Side-chain swaps in a minibinder against EngB

The target is the probable GTP-binding protein EngB, from bacteria: MSVIKKVQFIKSAVNPKDYPQPKYPEVAVVGRSNVGKSSLINAIFKRNIAKVSSSPGKTRLINFFLLNDRISFVDLPGYGYAAVSKAERAKWKKMIEKYFQTRENLSLVIMLVDSRHPPTKLDIMMKEWLEDLGIPYIVVATKADKLNQSEKARTKKVIRETLGLPKDFPVFLTSAKEGTGIKELMSYVLDFLTEERSHKSVI

The starting binder has 74 residues: MKLSKKYFEKRARIFYRLVKFLIRKYGLKKGPAPPLFYALRYFLRRYRKSKLEFDEETKEILKILEEVYDEIEK

Co-folded model of the target and the binder:
């Protein structure tokens, strides 16, 4: 049973003046380009909304969604795309910095890493940035369908060691292709953000 | 990077909402609380180093957050 029953695209924005009113608890998703963020978001939503917002060659935008009429969900543009200039990376960084520093209702960040590789230097920098700002976050390893059971266990250990995380720090393994881990992830996120118990928490 | 007074006030209110909700629902160390406690640690370190003056509401929130964090560290 899906914990996300309704999804509404609200708007895209670049600058704080264009963000929607900060009415709901907010979770944002961030990760390195090509980590599988769009596929994961579409699997969470059970629709192909995020692919439109992530199309190559389009202006990099912050995309706002409303889940279950109660949760703001934000798709942040990916970092570390090799084909962009130094100037474009700086412009991207400034846009994300303004979002993190000005967004009044941002409560949690889902930081994506690729389960098949140790977190990158850019992932470490993002983790440190979130910690410097005092923003709660969890780690989600994508593309876990590519791993056997031994690799899955090793991957969580590598992620925690590389990012310097405590043993009880939340690390979720997900596969958009298989749909695995997504219900567990979103039940956790909803339990973190809302007073209502999810069906998963009851069941 | 330097954090503004306005930023600290915003974060304190977010932490207060989450702490009040999560601790009442799940207790100090249960449920989905770990990301909150790790972030609170870094936030309070930055607050203690700051020389900023805050309004009375924010001061009361920060006092509560420090008390909660101290209890968790026990």
């Amino acid at each position: 049973m899906s914990v996300i029953k309704k999804v509404q695209f609200i708007k895209s924005a670049v600058n704080p003046k264009d963000y929607p009113q900060p009415k709901y608890p907010e979770v944002a998703v961030v990760g390195r380009s090509n980590v599988g963020k769009s596929s994961l978001i579409n699997a969470i939503f059970k629709r192909n909304i995020a692919k439109v917002s992530s199309s190559p060659g389009k202006t990099r935008l912050i995309n706002f969604f409303l889940l279950n009429d109660r949760i703001s969900f934000v798709d942040l543009p990916g970092y570390g795309y090799a084909a962009v200039s130094k100037a474009e990376r700086a412009k991207w960084k400034k846009m994300i910095e303004k979002y993190f520093q000005t967004r009044e209702n941002l409560s949690l960040v889902i930081m994506l890493v690729d389960s098949r590789h140790p977190p990158t230097k850019l992932d470490i920098m993002m983790k440190e940035w979130l910690e410097d700002l005092g923003i709660p976050y969890i780690v989600v390893a994508t593309k876990a369908d590519k791993l056997n059971q031994s690799e899955k266990a090793r991957t969580k250990k590598v992620i925690r060691e590389t990012l310097g995380l405590p043993k009880d720090f939340p690390v979720f393994l997900t596969s958009a292709k298989e749909g695995t881990g997504i219900k567990e992830l979103m039940s956790y996120v909803l339990d973190f953000l809302t007073e209502e118990r999810s069906h998963k928490s009851v069941i | 990077m330097k954090l503004s007074k306005k930023y600290f006030e915003k974060r304190a209110r977010i932490f207060y909402r989450l702490v009040k909700f999560l601790i009442r629902k799940y207790g100090l160390k249960k449920g989905p609380a770990p990301p909150l406690f790790y972030a609170l640690r870094y936030f309070l370190r930055r607050y203690r180093k700051s020389k900023l003056e805050f309004d009375e509401e924010t001061k009361e929130i920060l006092k509560i957050l420090e008390e909660v964090y101290d209890e968790i560290e026990k």

The binder's first helix runs past target Gln101, Glu104 and Ser107 toward Phe192 and Glu195. Its second helix covers a nonpolar patch formed by target Pro136, Ile138, Phe169 and Pro170, bordered by the acidic Glu131, Asp132 and Asp168. All structures and binding effects here are computed rather than measured, and may be mistaken. Each variant makes its swaps in the parent sequence, the best binder so far.

1. Swapping Arg17 to Trp in the first helix is predicted to bind worse. Arginine donates a hydrogen bond to target Ser107, whereas tryptophan lies against Leu193 and Glu195. The new packing apparently does not repay the lost polar contact.

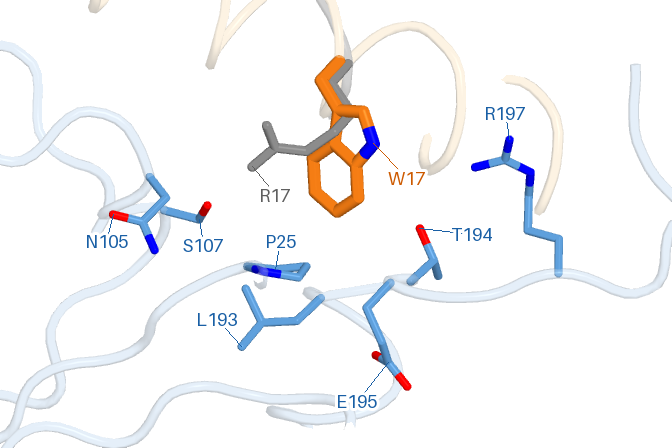
Arg17 to Trp near target Ser107, Leu193 and Glu195, with the old side chain gray, the new one orange and target residues blue. The close-ups each come from a single predicted structure, whose polar contacts are dashed; the text goes by what most predictions agree on, which may be fewer bonds.

2. Lys10 to Asn, also in the first helix, is expected to help. Both side chains rest on target Glu104, so the local contact does not explain the gain. Elsewhere, binder Leu3 settles against target Gln101 and Leu133, and binder Arg46 gains a salt bridge to Asp132. Asn10 enters the parent sequence.

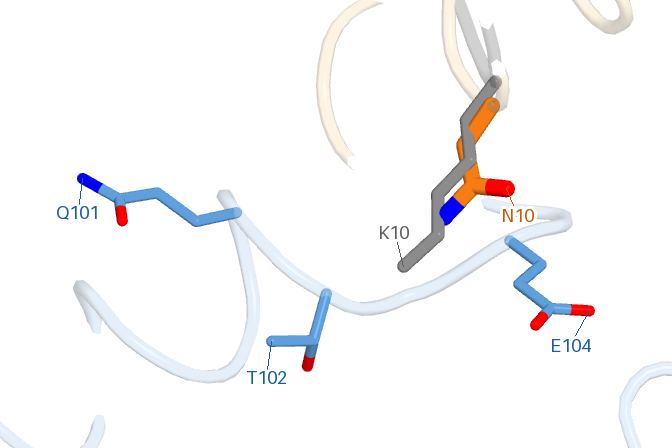
Lys10 to Asn beside target Gln101, Thr102 and Glu104.

3. Tyr42 to Lys and Arg46 to Lys, in the second helix, are together expected to hurt. Lys42 replaces a hydrogen bond to target Glu131 with a salt bridge. Lys46 keeps the salt bridge to target Asp132 but loses arginine's hydrogen bond to its backbone. Matching charge may not be enough along this acidic edge.

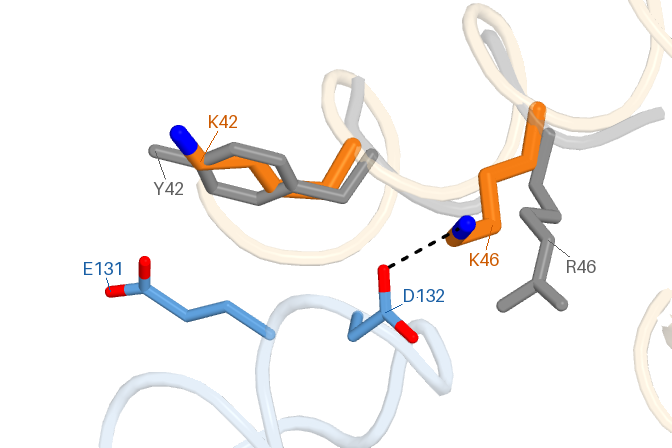
Tyr42 to Lys and Arg46 to Lys with target Glu131 and Asp132.

4. Phe21 to Lys with Tyr42 to Arg leaves predicted binding about the same. In the first helix, Lys21 only grazes target Thr194 and Glu195, where the ring had rested, while Arg42 forms a salt bridge with Glu131. The effects may cancel or both be small, and neither swap is kept.

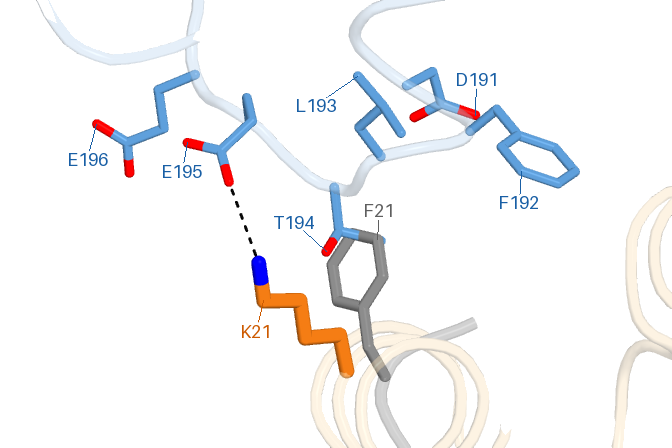
Phe21 to Lys near target Leu193, Thr194 and Glu195.

5. The variant combining Leu3 to Ala and Lys25 to Glu is predicted to bind far worse. Near the binder's N terminus, alanine no longer reaches target Gln101 and Leu133. In the first helix, Glu25 gives up lysine's salt bridge to target Glu196. Placing a negative charge near an acidic stretch is a plausible cost, though either swap could be responsible.

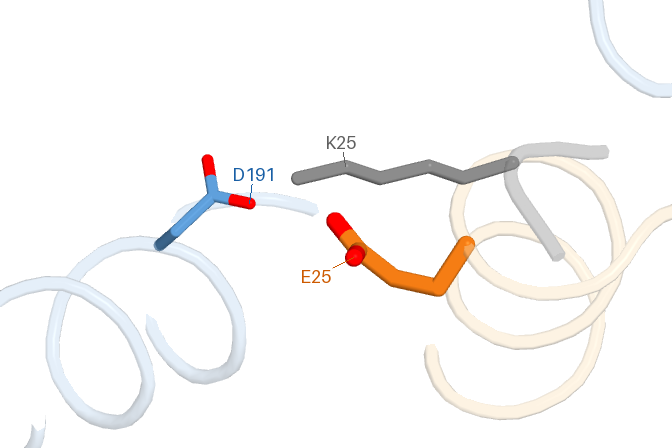
Lys25 to Glu with target Asp191, the old binder laid onto the new pose.

6. Pro35 to Phe, early in the second helix, is expected to hurt badly. Proline fits against target Ile138, Pro170 and Tyr188; phenylalanine leaves Ile138 and reaches Asp168 and Phe169. The backbone of binder Pro32 also loses its hydrogen bond to target Tyr188, suggesting that the larger ring disturbs the neighbouring loop.

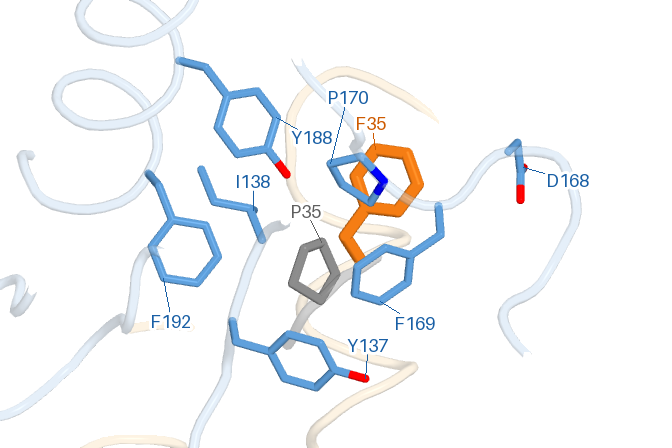
Pro35 to Phe among target Ile138, Asp168, Phe169, Pro170 and Tyr188.

7. With Leu18 to Ile, the binder is predicted to bind worse. This first-helix position still touches target Phe192 and adds Ser107, so its contacts offer no clear explanation. Isoleucine branches closer to the backbone, which may suit this helical site less well.

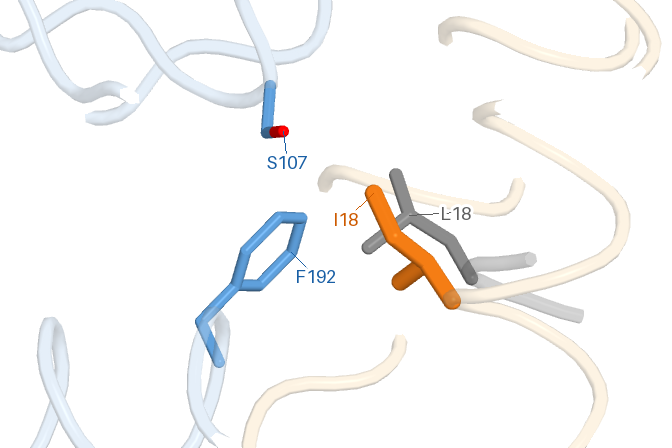
Leu18 to Ile with target Ser107 and Phe192.

8. Ile14 to Lys in the first helix is expected to hurt. Isoleucine lies against target Glu104, Asn105 and Ser107. Lysine leaves Glu104 and gains a hydrogen bond to Ser107 and a salt bridge to Glu195, but binder Arg17 loses its own bond to Ser107. The new bonds may not cover that loss and the cost of stripping water from a charge.

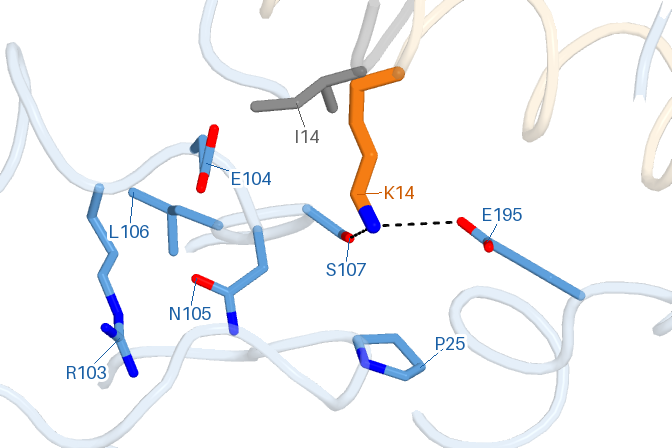
Ile14 to Lys near target Glu104, Asn105, Ser107 and Glu195.

9. Phe21 to Ile plus Arg45 to Lys is predicted to bind better. Isoleucine preserves the packing against target Thr194 and Glu195, and binder Lys25 gains a hydrogen bond to the backbone of Asp191, although binder Pro32 loses its hold on Tyr188. Position 45, in the second helix, makes no lasting contact with either side chain. The swaps are not tested separately, and both join the parent sequence.

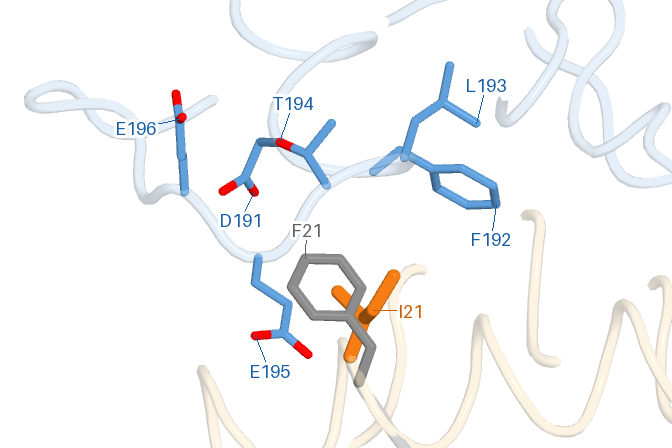
Phe21 to Ile beside target Asp191, Thr194 and Glu195.

10. Pairing Arg24 to Gln with Ala39 to Gln is expected to hurt greatly. In the first helix, Gln24 loses the salt bridge to target Glu195. In the second, Ala39 sits on target Pro136, and glutamine spreads onto Glu131, Ile135 and Tyr137 too. Those added contacts may reflect crowding in a space suited to a methyl group.

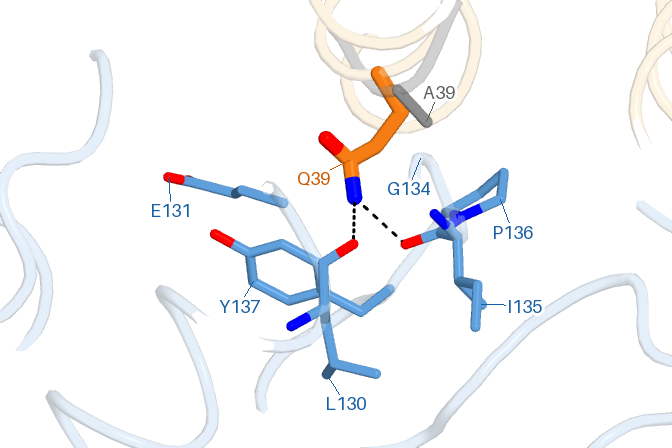
Ala39 to Gln among target Glu131, Ile135, Pro136 and Tyr137.

11. Arg17 to Tyr and Ile21 to Gln give a variant predicted to bind worse. Tyrosine rests on target Pro25 and gives up the hydrogen bond to Ser107, while glutamine keeps Thr194 but leaves Glu195. The result echoes the earlier aromatic swap at position 17, though Gln21 may share the blame.

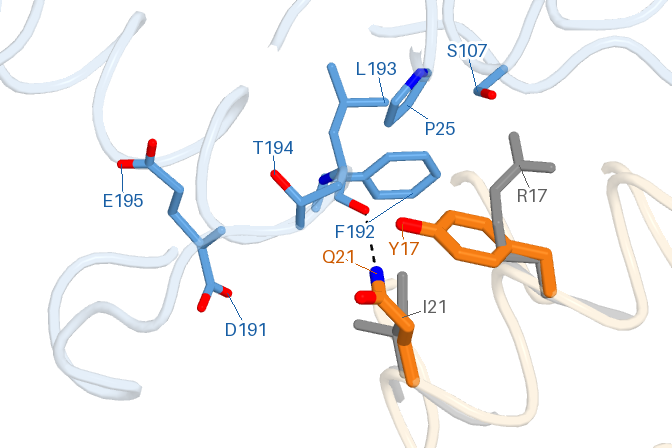
Ile21 to Gln and Arg17 to Tyr near target Pro25, Ser107, Thr194 and Glu195.

12. Tyr38 to Arg in the second helix is expected to make little difference. Tyrosine touches target Pro166 and Phe169 and hydrogen-bonds to Asp168. Arginine keeps Phe169, pairs with Glu131 and bonds to the backbone of Gly164, but repulsion from nearby target Lys127 may offset those gains. The parent sequence retains tyrosine.

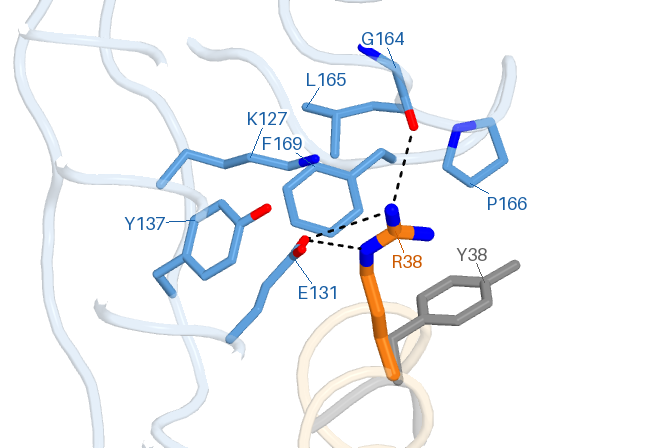
Tyr38 to Arg with target Lys127, Glu131, Gly164, Pro166 and Phe169.

13. Together, Lys6 to Glu, Leu36 to Lys and Ala39 to Met are predicted to bind far worse. Glu6, in the first helix, brings a like charge near target Glu104. In the second, Lys36 puts a charged side chain where leucine met target Phe192, and Met39 reaches beyond Pro136 just as glutamine did. Repulsion, a poorer nonpolar match and crowding could each contribute.

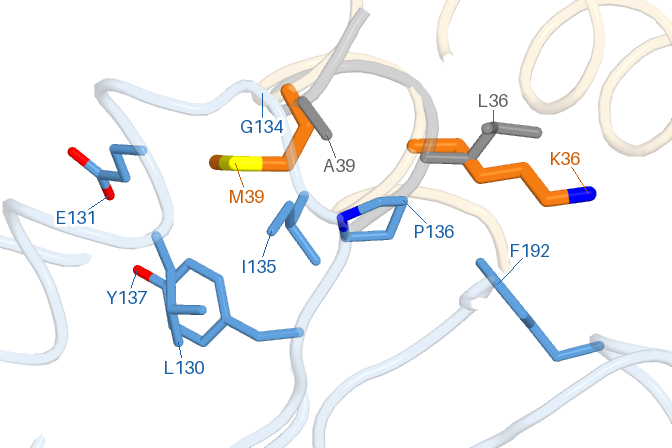
Ala39 to Met and Leu36 to Lys near target Glu131, Pro136, Tyr137 and Phe192.

14. Phe8 to Ile, Pro34 to Met and Tyr42 to Phe are jointly expected to help. At the start of the second helix, proline touches only target Asp168, whereas methionine also covers Pro166, Phe169 and Pro170. Phe42 stays against target Glu131 without tyrosine's hydrogen bond, and position 8 remains off the interface. Binder Pro32 also regains its backbone bond to target Tyr188. Broader nonpolar packing is a plausible reason, though no swap is isolated. All three pass into the parent sequence.

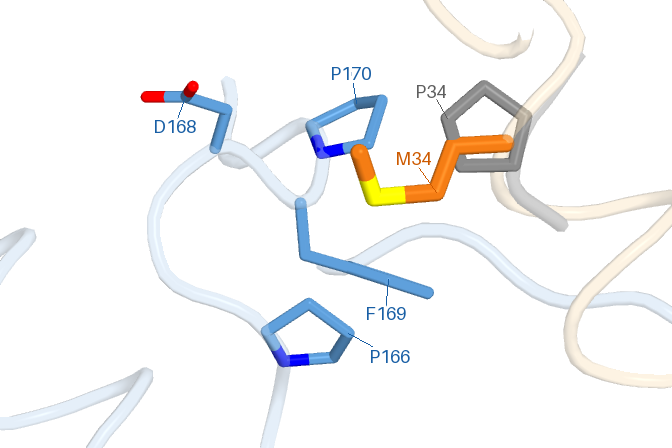
Pro34 to Met with target Pro166, Asp168, Phe169 and Pro170.

15. Combining Ile14 to Val, Arg24 to Lys and Lys29 to Leu leaves predicted binding essentially unchanged. The shorter valine keeps target Ser107 but loses Asn105, Lys24 drops the salt bridge to Glu195, and loop position 29 has no stable contact before or after. The lost contacts seem to matter little, and the parent sequence stands.

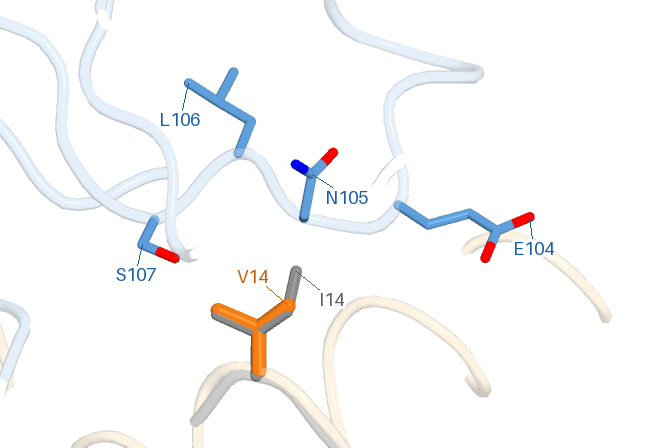
Ile14 to Val beside target Asn105 and Ser107.

16. A variant with Leu22 to Phe, Arg46 to Gln and Leu65 to Phe is predicted to bind worse. Position 22, in the first helix, still meets target Phe192, while position 65, in the third, stays off the interface. Gln46 loses the hydrogen bond to the backbone of target Asp132, as Lys46 did. That shared loss suggests a role for arginine, although other swaps accompany it both times.

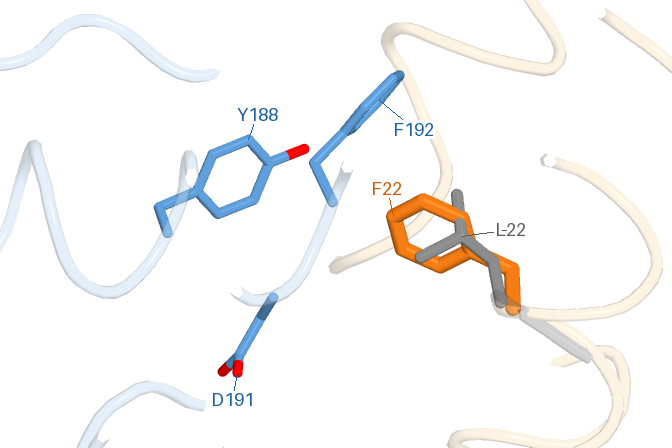
Leu22 to Phe near target Tyr188, Asp191 and Phe192.

17. Leu18 to Tyr, Pro32 to Phe and Met34 to Pro are expected to hurt severely. Tyr18 hydrogen-bonds to target Ser107 but abandons Phe192 and Leu193. Phe32 loses the backbone bond to target Tyr188, and Pro34 retains only Pro170 from methionine's patch. Contacts thin out in both helices and the loop, so the cost cannot be assigned to one swap.

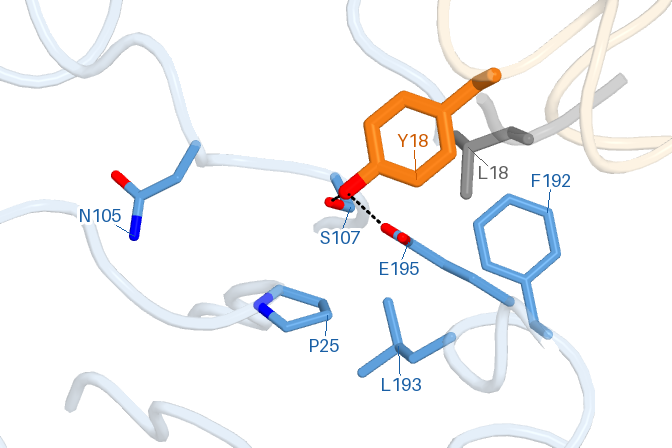
Leu18 to Tyr among target Ser107, Phe192 and Leu193.

18. Arg24 to Lys on its own is predicted to bind about as well as the parent sequence. Lysine makes no lasting target contact, so arginine's salt bridge to target Glu195 appears dispensable, as is common when water competes for surface charges. The swap is not kept.

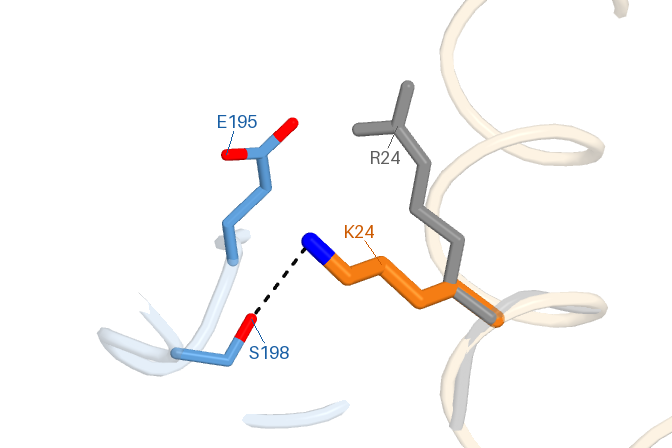
Arg24 to Lys with target Glu195 and Ser198.

The best design is variant 14, which is predicted to bind far better than the starting binder and has a confidently modelled interface. It carries Phe8 to Ile, Lys10 to Asn, Phe21 to Ile, Pro34 to Met, Tyr42 to Phe and Arg45 to Lys.

Its sequence is: MKLSKKYIENRARIFYRLVKILIRKYGLKKGPAMPLFYALRFFLKRYRKSKLEFDEETKEILKILEEVYDEIEK

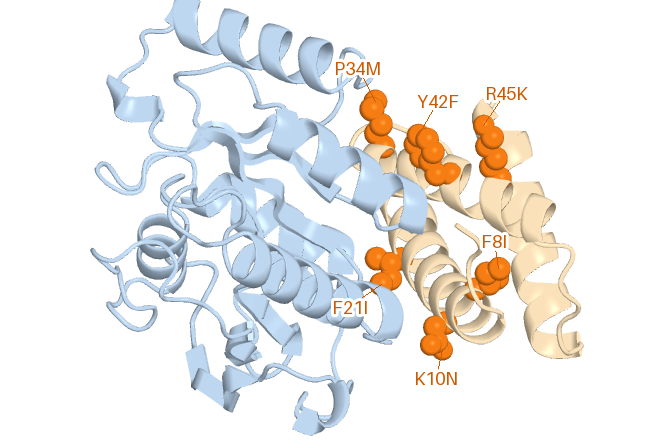
The final complex, with the target pale blue, the binder pale orange and the side chains that differ from the start as orange spheres.

Against this target, the predictions favor a closely fitted nonpolar centre. Binder Leu18, Leu22 and Leu36 gather around target Phe192, flanked by aliphatic side chains at binder positions 14 and 21. In the second helix, a flexible Met34 and a compact Pro35 cover target Phe169 and Pro170, a small Ala39 sits on Pro136, and aromatic rings at 38 and 42 lie against Glu131. Arginine is tolerated at 38, and 42 does not appear to need a hydroxyl.

Around that centre, they favor asparagine over lysine at binder position 10, and long basic side chains at 17, 25 and 46, which all hydrogen-bond to the target backbone in the final model. Binder Tyr7 and Arg11 do so too but are never varied, and the backbone of Pro32 bonds to target Tyr188. The single swaps argue against lysine at 14, isoleucine at 18 and large rings at 17 or 35. Less directly, the combined swaps argue against bulk at 39, a charge at 36, and acidic residues at 6 or 25, where the target is already negative.